Side-chain replacements in a nanobody against Holliday junction resolvase

The target is Holliday junction resolvase: MMKYSKRKGYLAERKVRMILNKHGWTTVRSGGSLGSADLVCLWRGRCILIQVKSTSKSALYTSRIPKEIQGFPLYVVVDFGYGNIRVFKPGEKATESGGVPLSKFLKTFKTAVNSA

The starting nanobody, numbered sequentially like the target rather than by an antibody scheme, is: QVQLQESGGGLVQAGGSLRLSCAASGSISSINVMGWYRQAPGKQREFVAISFRRKILYAGSVKGRFTISRDNAKNTVYLQMNSLEPEDTAVYYCNVSETFSDYWGQGTQVTVSA

Co-folded model of the target and the binder:
Amino acid sequence: MMKYSKRKGYLAERKVRMILNKHGWTTVRSGGSLGSADLVCLWRGRCILIQVKSTSKSALYTSRIPKEIQGFPLYVVVDFGYGNIRVFKPGEKATESGGVPLSKFLKTFKTAVNSA
Amino acid sequence: QVQLQESGGGLVQAGGSLRLSCAASGSISSINVMGWYRQAPGKQREFVAISFRRKILYAGSVKGRFTISRDNAKNTVYLQMNSLEPEDTAVYYCNVSETFSDYWGQGTQVTVSA
Repeated sequence: MMKYSKRKGYLAERKVRMILNKHGWTTVRSGGSLGSADLVCLWRGRCILIQVKSTSKSALYTSRIPKEIQGFPLYVVVDFGYGNIRVFKPGEKATESGGVPLSKFLKTFKTAVNSA
Repeated sequence: QVQLQESGGGLVQAGGSLRLSCAASGSISSINVMGWYRQAPGKQREFVAISFRRKILYAGSVKGRFTISRDNAKNTVYLQMNSLEPEDTAVYYCNVSETFSDYWGQGTQVTVSA
């Protein structure tokens, strides 16, 4: 049994930040002062907010999470373990096979920005 | 590109005010995201205020007390900090993002005494 269950949330957040950084995003912690948002993520003039979850279960409900905070979009990123990290919109049921893998989400975002 | 230099930090009593400035060495007129961040001892860097596409996002702990602004003619981003509390003590960093690059300042110390 893990001695510090709070460490699972910290480790998941760290993994998500590392992936974002590898894709060129700057990430900063909200410090708990942005409600549901854990991370403020910046890339080439874009700003998105992320709530990070981790779970050993196959699904999570996200119905109480707002779609945006102060006009910036909020996404839910779930670490299901074993490298399976996926992005969901608030309100979606987050499942191990649903949503979009984080790396693919970031690539799609870059494509949309370059086309604009 | 762009190099950033923060100024305006220092020691102030609780309840006081400071105005931080962040001067850019190049044009910032095309830049879409400007922000102020801070790092307190023993903590990770956290955002304070972000200006993005005519929208402004403040950390909950500073909303109503701090104001972010910019002056394109002076290539400068500002953070007006009012009603300062000891919990605002940190190194404050300026960040400016453009289409292809992010730029960070070196930081300025703000210390708020009880």

All structures and binding outcomes described here are computed predictions, not measurements.

The first variant replaces L with N at position 57 and Y with H at position 58, both in CDR2, and is far less likely to bind, by the model. In the starting design, binder L57 rests against target L34, Q70 and F72, while the backbone of binder Y58 hydrogen-bonds to target Q70. The variant has no reliable predicted placement. A polar amide plausibly suits this largely hydrophobic patch poorly, although either replacement could be responsible. The starting design remains the template, the best design so far and the one on which each new variant is built.

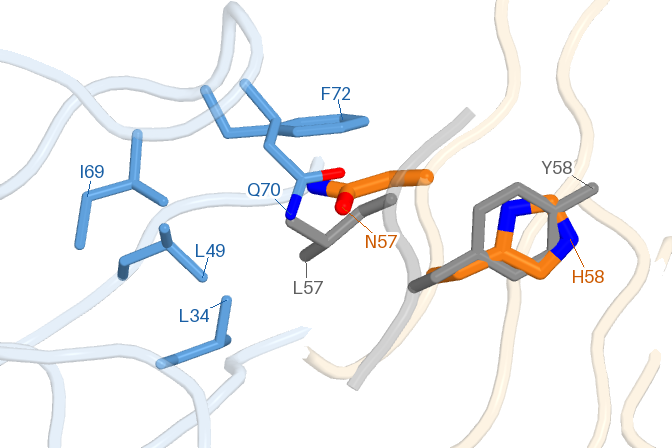
L to N at position 57 and Y to H at position 58, laid onto the template's pose near target L34, Q70 and F72, with old side chains gray, new ones orange and target residues blue. Here and below, any dashes link polar atoms that lie close in one sampled model; a bond that most other predictions lack is treated as absent in the text.

Replacing F with V at position 52 and L with D at position 57 also causes a large predicted loss. Binder F52, in CDR2, lies against target G45, R46 and F72, sharing the last with binder L57. Valine has less reach than phenylalanine, and aspartate would bring a charge to a nonpolar surface. Either could explain why the model cannot settle on a complex, and neither is kept.

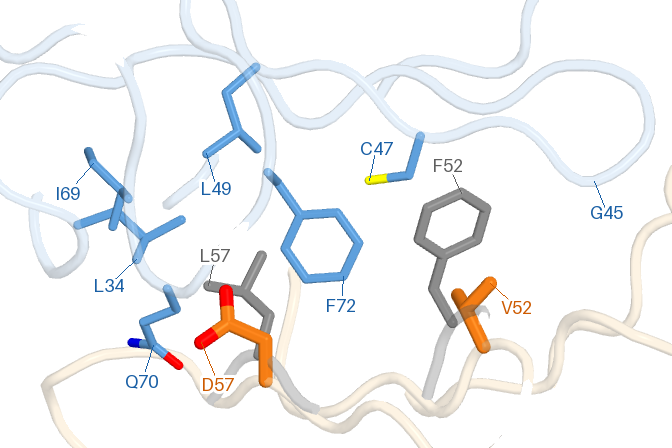
F to V at position 52 and L to D at position 57, laid onto the template's pose near target L34, G45 and F72.

With A changed to N at position 59, predicted affinity increases. This CDR2 alanine only grazes target S33, whereas the asparagine hydrogen-bonds to S33 and to the backbone of target S30. An amide probably suits the exposed polar groups of this loop. Elsewhere, binder V33 gains contact with target R46, binder L57 reaches target I69, and binder S97 bonds to the backbone of target R44, while binder N32 loosens from target G45. This variant becomes the template.

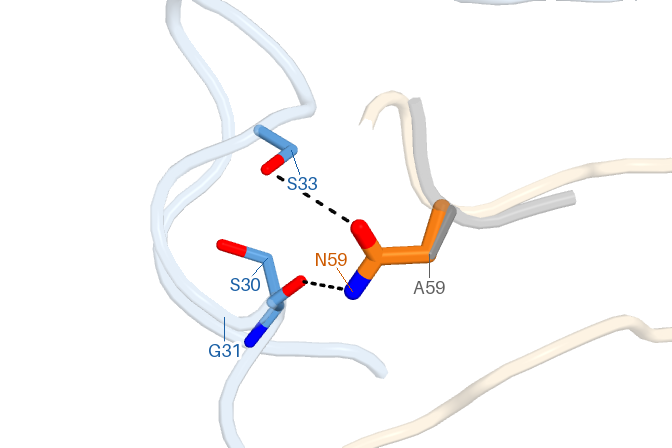
A to N at position 59, beside target S30, G31 and S33.

The replacement of N with Y at position 32, in CDR1, is predicted to be damaging. Both side chains only brush target G45, so the ring adds bulk without a new interaction. Neighboring binder V33 also loses contact with target R46, which may reflect a small disturbance of the loop. N32 is retained.

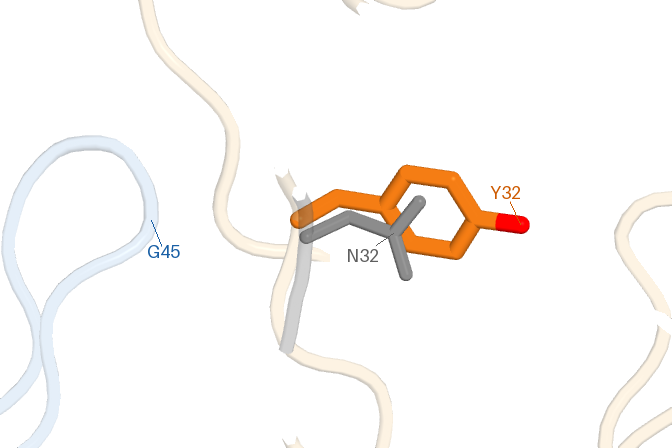
N to Y at position 32, near target G45.

Changing I to Y at position 31 and I to T at position 56 leaves predicted affinity about the same. Binder I31 hardly meets target G45 and R46, and the tyrosine settles more firmly against G45. At binder position 56, both residues stay at the margin of target Q70 and F72. The added contact brings no net benefit in this pair, and the template stands.

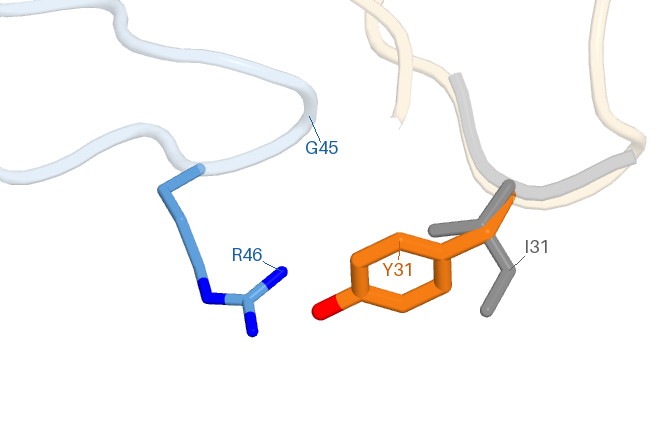
I to Y at position 31, near target G45 and R46.

A single replacement, L to T at position 57, is predicted to destabilize the complex severely. The template's leucine nestles among target L34, L49, I69, Q70 and F72, but with threonine the model finds no dependable arrangement. Threonine is shorter and carries a hydroxyl, so it probably cannot fill this hydrophobic site. Here the loss belongs to position 57 alone, and leucine stays.

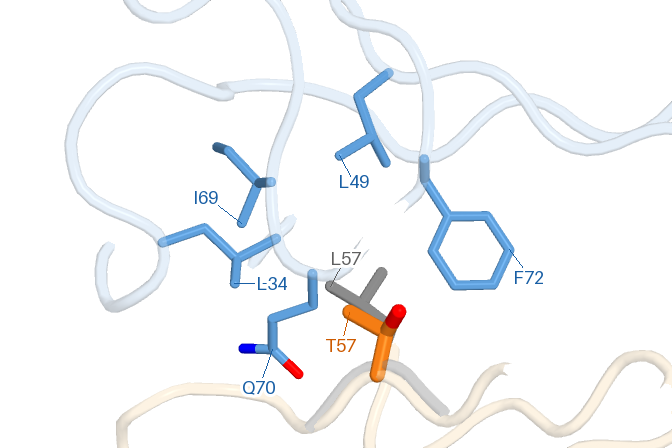
L to T at position 57, laid onto the template's pose among target L34, L49, I69, Q70 and F72.

Two CDR3 replacements, N to I at position 95 and F to Y at position 100, are together predicted to be tolerated, with no clear gain. Binder N95 only skims target L42, whereas the isoleucine presses against both L42 and T26. Binder Y100 forms a backbone hydrogen bond to target R44, which F100 scarcely contacts. Binder V33 trades target R46 for L42, and binder F47 leaves target S30. These gains and losses may cancel, and the pair is not adopted.

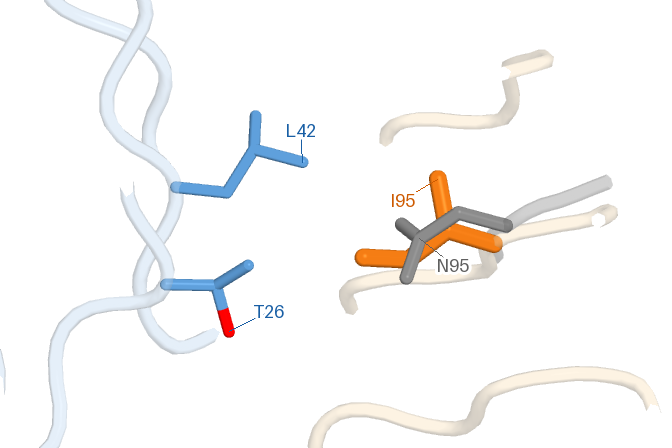
N to I at position 95, beside target T26 and L42.

When V becomes A at position 33, the nanobody is less likely to bind, by the model. This CDR1 valine lies against target G45, R46 and C47, while alanine keeps no consistent contact. Although binder L57 picks up target V40, it loses I69, binder I50 parts from target F72, and binder S97 loses its bond to the target R44 backbone. The branched side chain appears to help seat the surrounding interface, and it is retained.

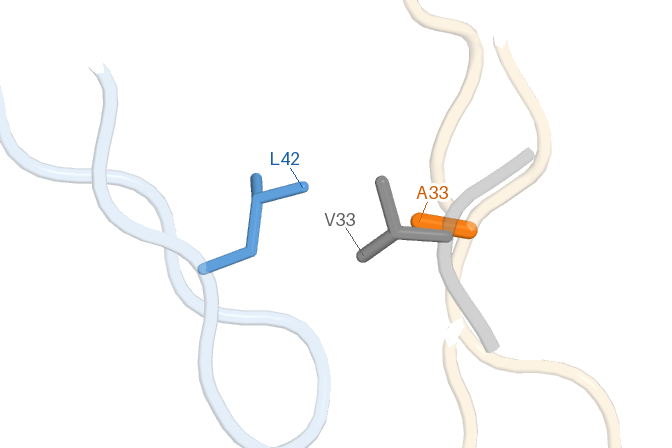
V to A at position 33, with the old binder laid onto the new pose near target L42.

Replacing N with L at position 32 gives a predicted loss. Like asparagine and tyrosine, leucine makes only glancing contact with target G45. Binder V33 again separates from target R46, and binder L57 from target I69. Asparagine may support the shape of CDR1 better than either less polar substitute, though its own contacts do not show why. The template is unchanged.

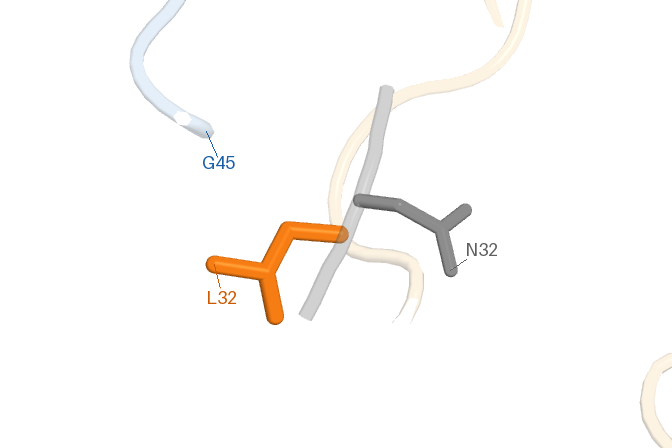
N to L at position 32, near target G45.

Predicted affinity decreases sharply with L to Y at position 57 and Y to G at position 58. No credible complex emerges to replace the one in which binder L57 fills its hydrophobic site and the binder Y58 backbone bonds to target Q70. Tyrosine may be too bulky for the site, and glycine may make the backbone too flexible. The two effects cannot be separated, and both replacements are dropped.

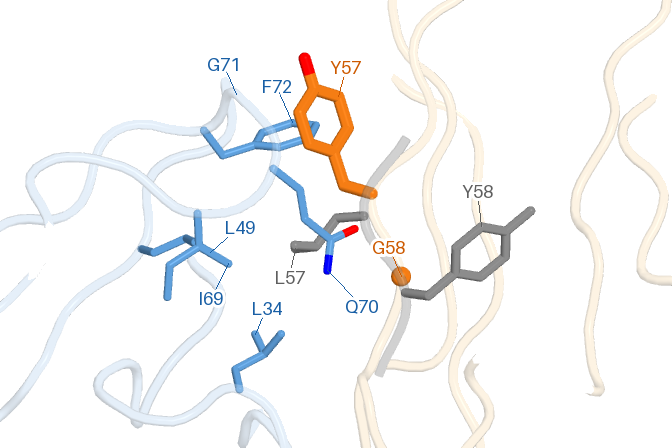
L to Y at position 57 and Y to G at position 58, laid onto the template's pose near target L34, I69, Q70 and F72.

The combination of I to L at position 56 and S to G at position 101 is predicted to be advantageous. Binder L56 remains at the fringe of target Q70 and F72, and G101 comes just within reach of target R44, where serine has no lasting contact. Binder D102 gains contact with target W43, while binder V33, Y37 and F47 lose target R46, L42 and S30, respectively. Glycine might let CDR3 settle more easily, but the contacts give no clear explanation and neither replacement can be credited alone. Both enter the template.

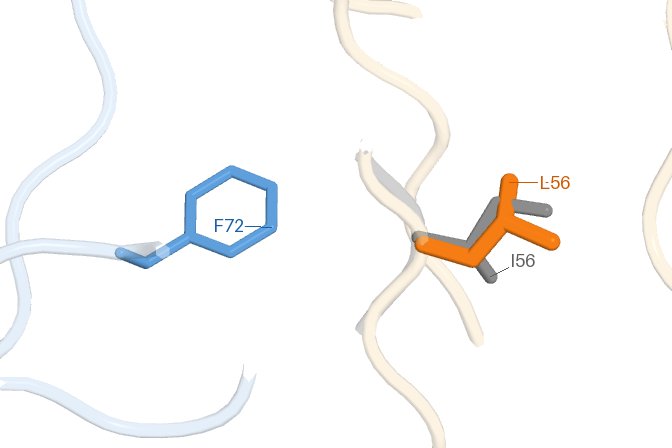
I to L at position 56, near target F72.

The next variant changes R to L at position 53 and S to T at position 97, and is predicted to destabilize the complex. Neither residue at binder position 53, in CDR2, holds a contact with the target, and threonine preserves the serine's hydrogen bonds to the backbone of target R44 and G45. Binder V33 regains target R46 and binder E46 meets target G31, but the binder N59 bond to target S33 and the binder D102 contact with target W43 disappear. Any effect seems indirect, and the pair is set aside.

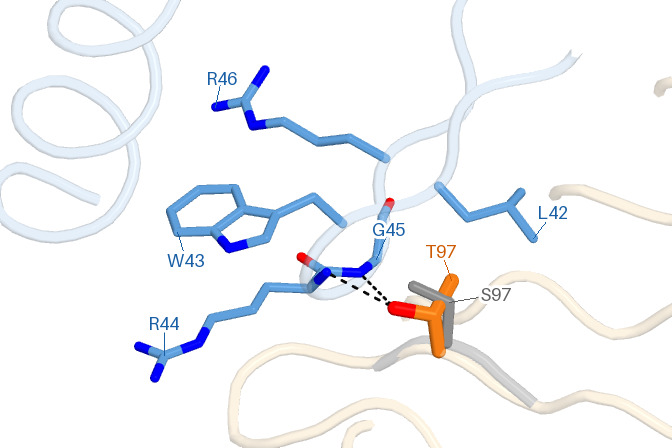
S to T at position 97, beside target L42, R44 and G45.

A predicted loss also follows R to P at position 53 with F to G at position 100. Binder position 53 still has no regular partner, and glycine gives up the light touch of binder F100 on target R44. Contacts shift elsewhere: among other changes, binder F52 gains target L42 and C47, while binder V33 loses C47 and binder I50 loses target F72. Proline restricts a backbone and glycine frees it, so either could reshape its loop. Neither is carried forward.

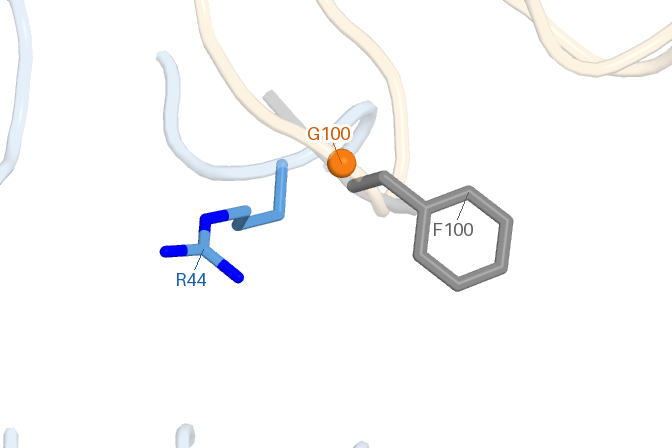
F to G at position 100, near target R44.

With L to Q at position 56 and E to Y at position 98, predicted affinity decreases. Old and new residues alike are peripheral, binder position 56 near target Q70 and F72 and position 98 near target R44 and G45. Binder D102 gains a hydrogen bond to target T26 but loses target W43 and its bond to the R44 backbone. A shift in CDR3 may contribute, though the edited residues' own contacts do not account for the result. The template stays as it is.

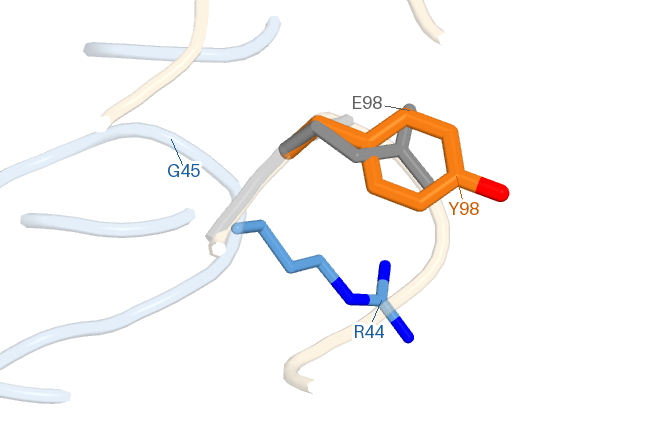
E to Y at position 98, near target R44 and G45.

Replacing I with T at position 31 and R with Y at position 53 is predicted to be strongly damaging. Binder T31 just reaches target G45, where the template's isoleucine has no stable contact, and Y53 is as detached as the arginine. Binder F47 recovers target S30, and binder D102 loses target W43. Such small differences do not explain so large a loss. The variant is discarded.

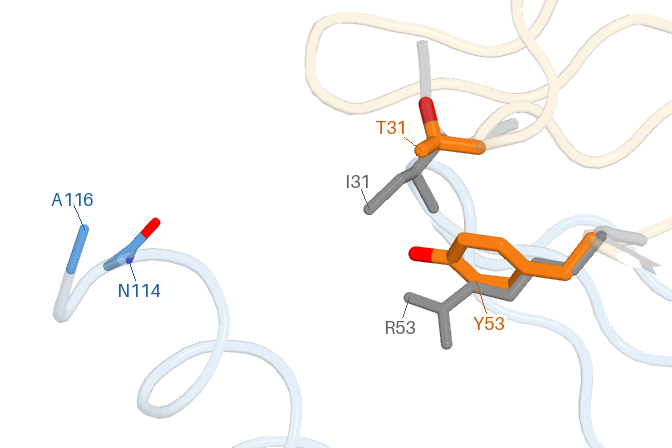
I to T at position 31 and R to Y at position 53, shown with target N114 and A116.

A variant carrying N to Y at position 95 and T to M at position 99 is much less likely to bind, by the model. Binder Y95 lies against target L42 and M99 makes a backbone hydrogen bond to target R44, where the original residues make only faint contact. However, binder V33, N59 and D102 lose their interactions with target C47, S33 and W43, respectively. The larger side chains may gain local contact at the expense of the overall fit, and they are not kept.

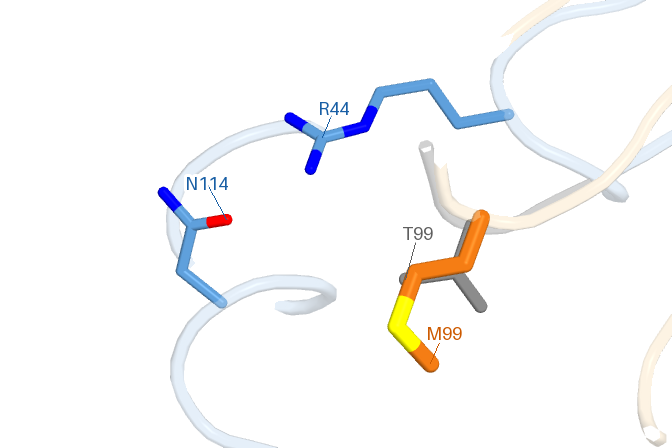
T to M at position 99, shown with target R44 and N114.

On its own, R to W at position 53 lowers predicted affinity. Tryptophan, like arginine, forms no persistent target contact, yet binder N59 loses its bond to target S33 and binder D102 leaves target W43. Every variant lacking this arginine fares worse in the model, though only this one isolates the position. A charged, flexible side chain may suit the site better than the less polar ones tried, but direct contacts offer no answer. R53 remains.

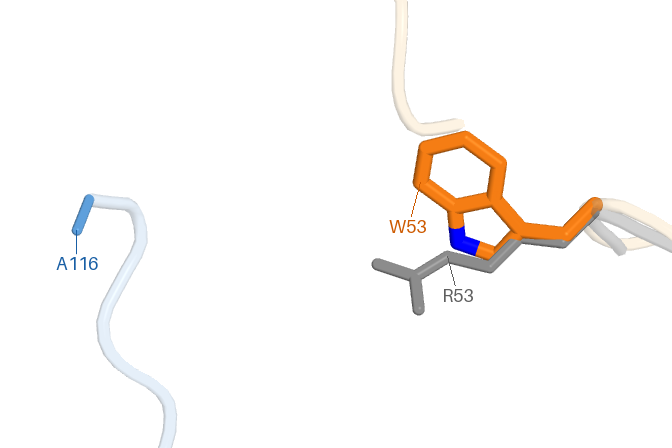
R to W at position 53, shown with target A116.

Changing N back to A at position 59 and S to N at position 97 yields a predicted gain. Alanine surrenders the hydrogen bonds to target S30 and S33 and only grazes S33 and L34. Binder N97 keeps the serine's bonds to the backbone of target R44 and G45 and also reaches target L42. Binder E46 meets target G31, binder I50 meets target C47 as binder V33 leaves it, and binder D102 exchanges target W43 and R44 for a bond to T26. Since alanine was the poorer residue at position 59 earlier, the longer reach of N97 is the likelier source of the gain, but it is not tested alone. Both replacements are kept.

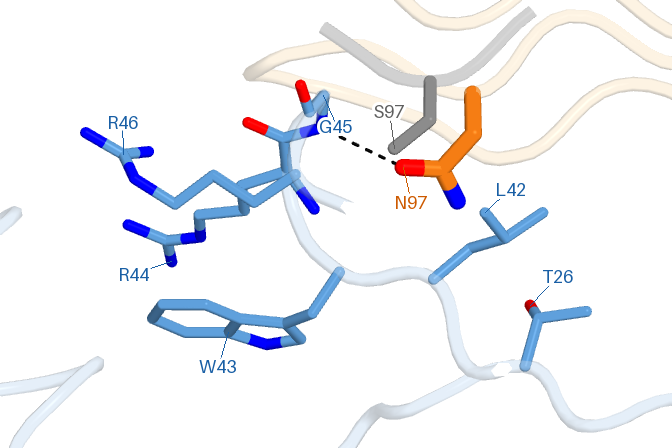
S to N at position 97, beside target L42, R44 and G45.

This last template is the best design overall, with a confidently modelled interface and a far higher predicted likelihood of binding than the start. Its net replacements are I to L at position 56, S to N at position 97 and S to G at position 101.

The final sequence is: QVQLQESGGGLVQAGGSLRLSCAASGSISSINVMGWYRQAPGKQREFVAISFRRKLLYAGSVKGRFTISRDNAKNTVYLQMNSLEPEDTAVYYCNVNETFGDYWGQGTQVTVSA

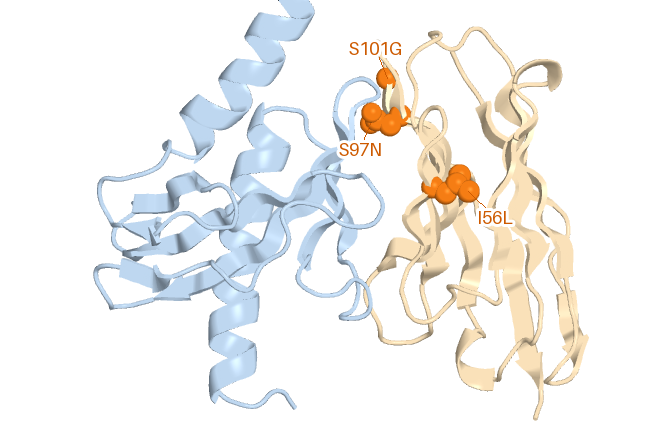
The final complex, with the target pale blue, the binder pale orange and the side chains that differ from the start as orange spheres.

Against this target, the predictions favor a hydrophobic anchor in CDR2. Leucine at binder position 57 fits among target L34, L49, I69, Q70 and F72, flanked by nonpolar contacts from binder F47, I50, F52 and K55. Around target L42 and the R44 to R46 segment, they favor valine at binder position 33 and a compact hydrogen-bonding residue at position 97, with asparagine in the best design. Polar contacts complete the modelled interface: binder Q44 and E46 engage target R17 and R29, binder D102 bonds to target T26, and the backbones of binder F47, Y58 and G60 bond to target R29, Q70 and S33. Most of these supporting positions are never varied, so their importance is inferred from the structure.

The predictions argue against shortening or adding polarity to binder position 57, trimming V33, and placing bulky, less polar side chains at positions 32 and 53, even though those two hardly meet the target. They also give little reason to add large residues to CDR3 for the sake of a new contact, since a local gain can come with losses across the rest of the interface.